Changing a nanobody against the nitrite reductase subunit NirD

The surface that the nanobody covered on NirD, the small subunit of an actinomycete nitrite reductase, was made mostly of loops, with a few strand residues alongside. No laboratory measurements were made: the structures were computed, and each effect was judged from the predicted interface.

Target sequence: MTVLTRETHSTAVETLTWTPVVEEHRLERDVGAAALLKGRHIALYRTWNDRLYASSNVDPDTGASVLSRGIVGESGGVPTIASPLLKAVFNLETGECLTNDELSVETYPVRVVDGIIQVGLDF

Starting nanobody: QVQLVESGGGLVQAGGTLKLSCAASGSTSSIRAMAWYRQAPGKQRELVASINSYGSTYYADSVKGRFTISKDNAENTLYLRMNSLKPEDTAVYYCKAIVREGLYPTPYWGQGTQVTVSS

A model of the two together, with the target as the first chain:
């Protein structure tokens, strides 16, 4: 079980559909994996410290579905994904691009239930 | 389309507190994340804090522990509470919303609100 929020916040009440994707042990650390979920390309990432993240797999800088093939990293304690094409760097917590404020990616909540990674989708 | 209007800026002495607001209107149900950016004269615009629709937050190191981002979904209003303000926080503060429109999100920006911190 994974807790995804820790800060003071106000959010819309939304019903998430938790979609199973892959067994947790099959996702390597510092490597991304791509899945097609509800018609969208979703990337999953596992960081060196065993945190799980999900984002759109589409690189908004190029329009190509490639982010899972990028470099998983960290900037100032924040998990990141760097695109393999033009090197845009995205914050995996909220989706903001750290290298270009006109770009962003959608991020999604992740949890583990009975050893299976699930992604929370609101579509 | 989403429209963003910031308010709450002003002049404050160092050590003071301000609360910025950003009212969102239009297709607000499609907003996936919101953020505050700031731009000081002669500098590039920088991310200050962000919050996604699931409540995850991010803060730049320069403001951690002093600033708090929050969103009131019923009023579609983003807030930034700024405590222990420093002259270095002087900047135009911009609200940004990321809206789901097709394959990747589209950014919308407000016009900004000036914050000036005097010593």
């Amino acid at each position: 079980m994974t807790v995804l929020t820790r800060e003071t916040h106000s959010t819309a009440v939304e019903t998430l559909t938790w979609t199973p994707v892959v067994e947790e042990h099959r996702l390597e650390r510092d490597v991304g994996a791509a899945a097609l979920l509800k018609g969208r390309h979703i990337a999953l990432y596992r960081t060196w410290n065993d945190r799980l993240y999900a984002s759109s797999n589409v690189d908004p800088d190029t329009g190509a579905s490639v982010l899972s093939r990028g470099i998983v990293g960290e900037s100032g304690g924040v998990p990141t994904i760097a695109s393999p094409l033009l090197k845009a760097v995205f914050n995996l917590e909220t989706g903001e691009c750290l290298t270009n404020d006109e770009l962003s990616v959608e991020t999604y909540p992740v949890r583990v239930v009975d050893g299976i990674i699930q992604v929370g989708l609101d579509f | 389309q989403v429209q963003l209007v910031e308010s709450g800026g002003g002049l404050v002495q160092a050590g003071g507190t301000l609360k910025l607001s950003c009212a969102a209107s239009g297709s607000t149900s499609s907003i996936r994340a919101m953020a505050w950016y700031r731009q000081a004269p002669g500098k590039q615009r920088e991310l200050v804090a962000s919050i996604n629709s699931y409540g995850s937050t991010y803060y730049a190191d320069s403001v951690k522990g002093r600033f708090t981002i929050s969103k009131d979904n019923a009023e579609n209003t983003l807030y930034l509470r700024m405590n222990s303000l420093k002259p270095e926080d002087t900047a135009v503060y911009y609200c940004k919303a990321i809206v789901r429109e097709g394959l990747y999100p589209t950014p919308y920006w407000g016009q900004g609100t000036q914050v000036t911190v005097s010593s």

Residues are numbered sequentially along each chain, not by an antibody convention. Every change was made in the binder, on the best version so far, called the working design.

The first trial was Lys96Arg in CDR3, and binding-wise the variant was predicted to be severely impaired. The lysine had formed a salt bridge with target Glu96 and a hydrogen bond to the backbone of target Asp101. Arginine kept the charge, but no reliable bound arrangement emerged, so the contacts could not show why. Its broader tip may not have fitted.

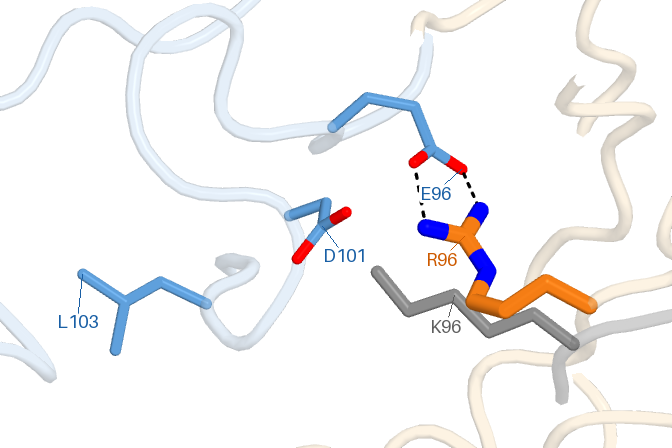
Lys96Arg near target Glu96, Asp101 and Leu103, with the old side chain gray, the new one orange and target residues blue. Dashes in these pictures mark polar contacts in a single prediction; only those that persist from model to model count as bonds in the text.

Applied to the starting design, Pro105Ile in CDR3 favored predicted binding and was kept. The proline had rested on target Val105, whereas isoleucine lay against target Glu106. Binder Lys96 gained a hydrogen bond to target Ser104 but lost its salt bridge, and other hydrogen bonds came and went. Removing the rigid proline may have let the loop settle differently.

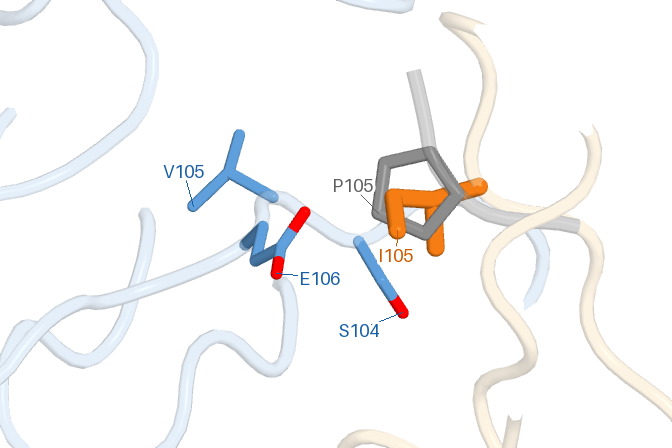
Pro105Ile near target Ser104, Val105 and Glu106.

With Arg32His in CDR1, the complex was expected to be less stable. Histidine still touched target Glu106 and added a hydrogen bond to the backbone of target Thr107, but the arginine's salt bridge with target Asp122 was gone. The neutral bond apparently could not replace the charge pair.

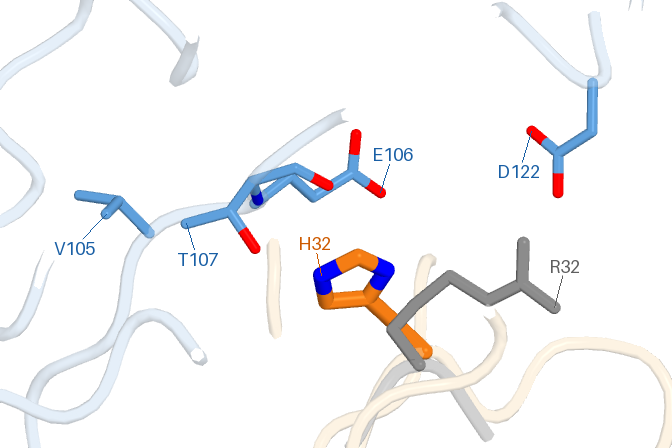
Arg32His near target Glu106, Thr107 and Asp122.

The Arg32Tyr variant was greatly impaired in modelled binding. Tyrosine hydrogen-bonded to both the backbone and side chain of target Thr107, yet it too gave up the Asp122 salt bridge. Binder Ile105 also shifted off target Glu106, so the bulky ring may have disturbed CDR3 as well.

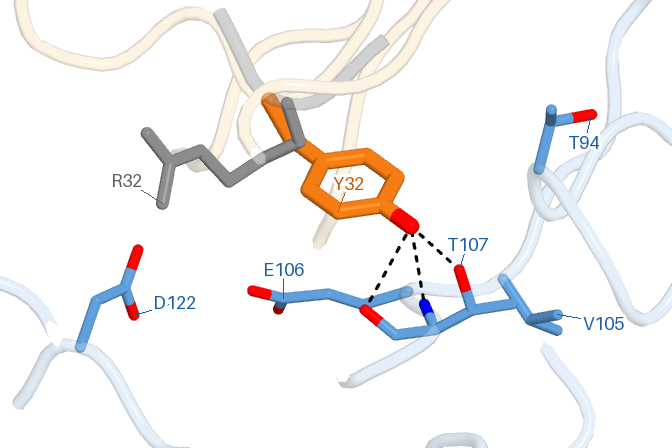
Arg32Tyr near target Glu106, Thr107 and Asp122.

Applied to the working design, Arg100Tyr in CDR3 strongly disfavored predicted binding. Although close to the like charge of target Arg40, the arginine had formed salt bridges with target Glu106 and Asp122 and touched Phe123. Tyrosine gave no trustworthy model of the complex, plausibly because a neutral ring could not pair with those acids.

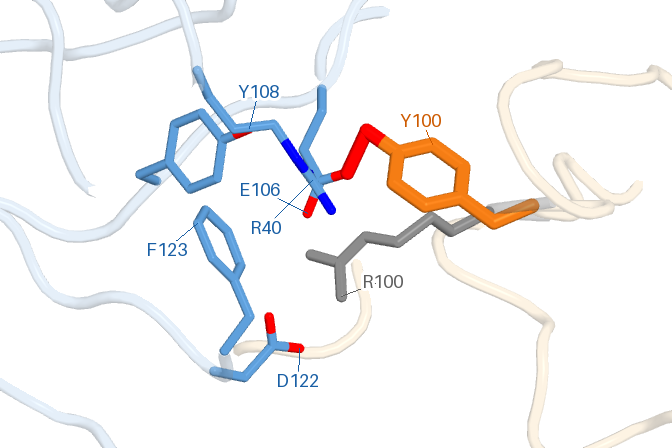
Arg100Tyr near target Arg40, Glu106, Asp122 and Phe123.

Once the binder acquired Ile98Gln in CDR3, the complex was computed to be more stable, and the change was carried forward. Isoleucine had only leaned on target Ser104. Glutamine kept that contact and added hydrogen bonds to target Glu96 and the Thr94 backbone. Binder Tyr37 and Lys96 also recovered their hydrogen bond and salt bridge to target Glu96. An amide seemed to suit this polar spot better than a hydrocarbon.

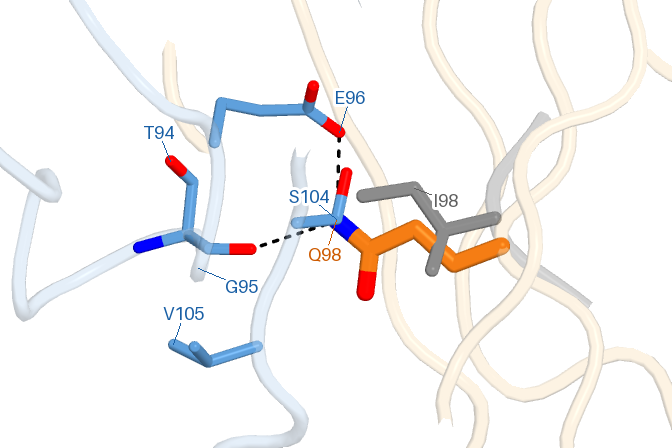
Ile98Gln near target Thr94, Glu96 and Ser104.

Binding-wise, the Pro107Lys variant in CDR3 was predicted to be impaired. Lysine retained the proline's packing on target Glu102 and added a salt bridge to it. However, binder Trp109 lost its hydrogen bond to that glutamate, and binder Lys96 lost its bond to target Ser104. The new charge pair may have come at its neighbors' expense.

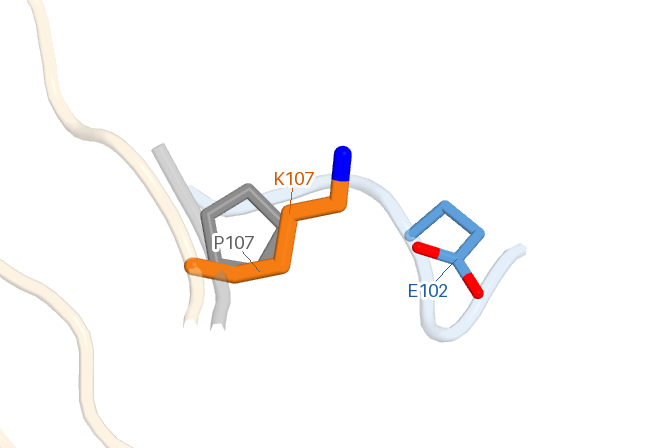
Pro107Lys beside target Glu102.

In CDR2, Tyr54Thr disfavored computed binding. The tyrosine had spread across target Val13, Leu16 and Pro109, while threonine reached only Pro109. The smaller side chain probably left too much of this hydrophobic patch uncovered.

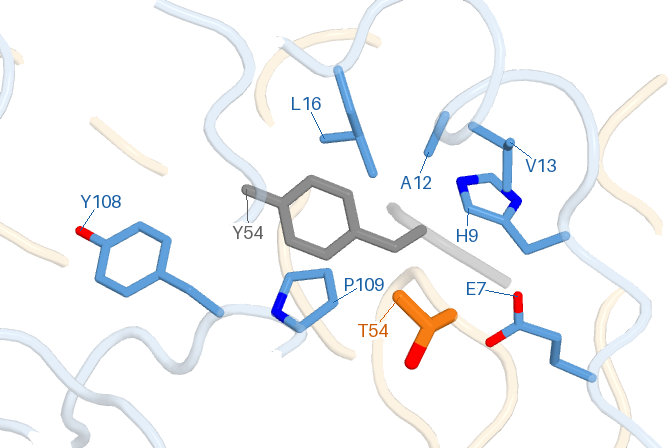
Tyr54Thr near target Val13, Leu16 and Pro109.

With Arg32Val, the complex was expected to be less stable. In the working design, the arginine by then formed salt bridges with both target Glu106 and Asp122, and valine merely packed against Glu106. All three replacements here had lost the positive charge, the likeliest common cause.

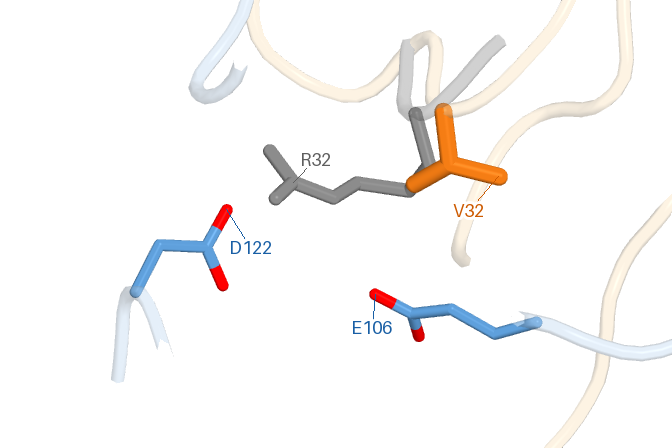
Arg32Val near target Glu106 and Asp122.

Predicted binding of the Tyr54Arg variant was heavily impaired. Like threonine, arginine kept target Pro109 but lost Val13 and Leu16, and binder Trp109 also lost its hydrogen bond to target Glu102. Length evidently did not substitute for the ring, and a charge was probably unwelcome on this nonpolar patch.

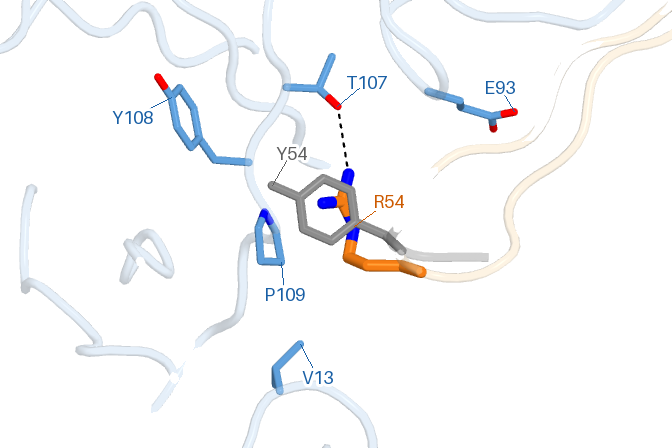
Tyr54Arg near target Val13 and Pro109, with the old binder laid onto the new pose.

Applied to the working design, Ile105Thr was roughly neutral for predicted binding, and isoleucine stayed. It had packed against target Ser104 and Glu106, whereas threonine only grazed those residues and Val105. Binder Lys96 also lost its hydrogen bond to target Ser104. The earlier gain at this position therefore probably owed more to replacing proline than to hydrophobic packing.

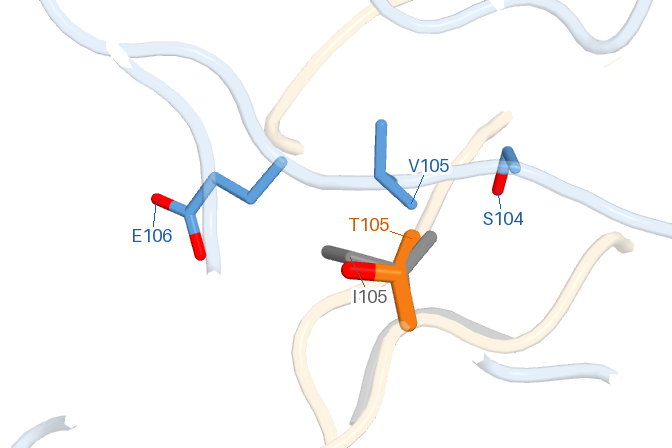
Ile105Thr near target Ser104, Val105 and Glu106.

With Gln98Tyr, the modelled complex was much less stable. The ring lay against target Glu96 and Ser104 but made neither of glutamine's hydrogen bonds. Binder Tyr37 lost its contacts with target Glu96, and binder Lys96 lost its salt bridge, suggesting that the ring crowded the network around that acid.

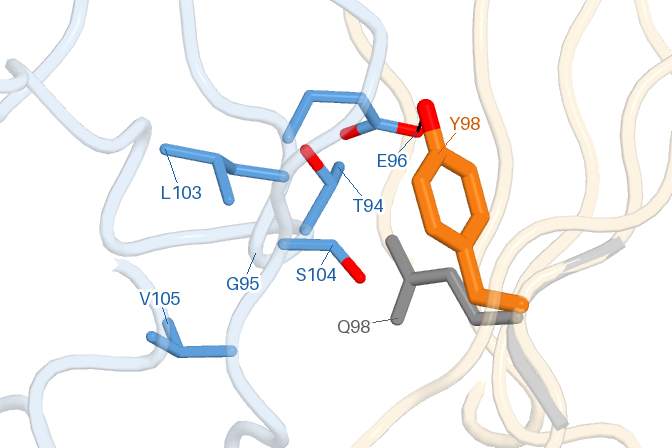
Gln98Tyr near target Thr94, Glu96 and Ser104.

Binding-wise, the Arg100Ile variant was computed to be impaired. Isoleucine only brushed target Arg40 and Glu106, losing both salt bridges and the contact with target Phe123. Relief from the like charge of Arg40 apparently did not cover that cost.

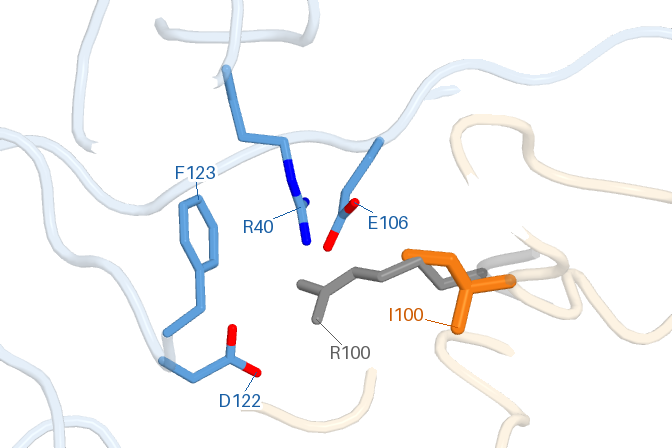
Arg100Ile near target Arg40, Glu106, Asp122 and Phe123.

Pro107Asn favored predicted binding and joined the working design. Where proline had simply packed on target Glu102, asparagine hydrogen-bonded to that residue's backbone and to target Ser104. Unlike lysine, it left the surrounding contacts intact, so a short polar side chain seemed the better fit.

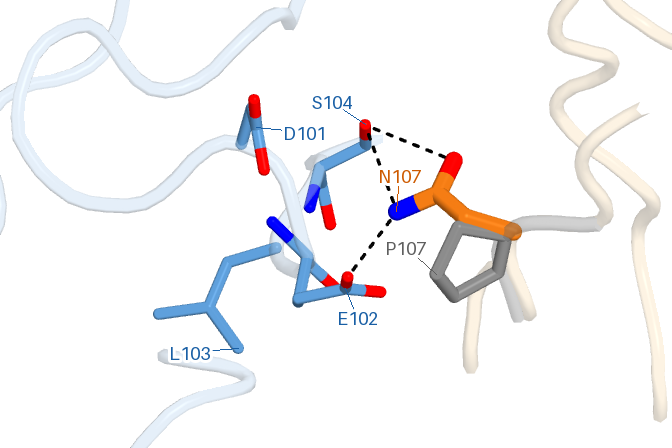
Pro107Asn near target Glu102 and Ser104.

Given Arg100Lys, the complex was expected to be less stable. Lysine remained near target Arg40 and kept the salt bridge with Glu106, but lost the one with Asp122, while several contacts shifted around target Glu93, Thr94 and Glu96. Charge alone seemed insufficient, and arginine's longer, forked side chain was probably needed to span both acids.

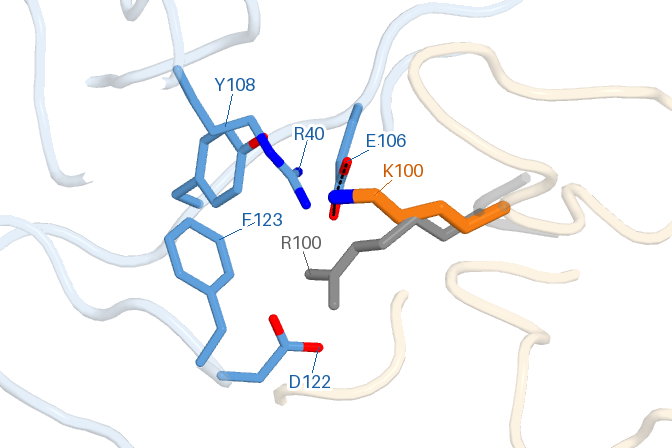
Arg100Lys near target Arg40, Glu106 and Asp122.

The best design overall combined Pro105Ile, Ile98Gln and Pro107Asn, all in CDR3. It was predicted to bind far better than the starting nanobody, and its interface was modelled with confidence.

Final nanobody: QVQLVESGGGLVQAGGTLKLSCAASGSTSSIRAMAWYRQAPGKQRELVASINSYGSTYYADSVKGRFTISKDNAENTLYLRMNSLKPEDTAVYYCKAQVREGLYITNYWGQGTQVTVSS

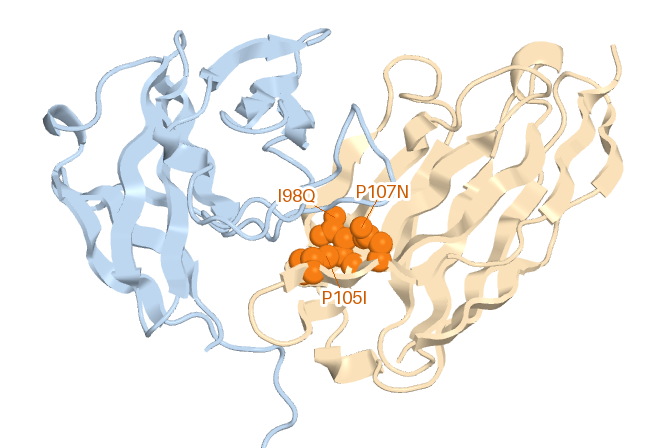
The final complex, with the target pale blue, the binder pale orange and the side chains that differ from the start as orange spheres.

Against this target, the predictions favored arginine at binder positions 32 and 100, facing target Glu106 and Asp122, and an aromatic ring at binder position 54 over target Leu16 and Pro109. Around target Thr94 to Ser104, they favored a close polar network from binder Lys96, Gln98 and Asn107. Binder position 105 accepted isoleucine or threonine. Framework residues Tyr37, Arg45, Leu47 and Trp109 also met target Glu96, Asp101 or Glu102, but were never varied.

The predictions argued against tyrosine at binder positions 32, 98 and 100, a small or charged residue at 54, and lysine at 107. They also disfavored exchanging lysine and arginine at 96 or 100. This acidic surface appeared to reward positive charge only where the side chain's length and shape fitted its partners.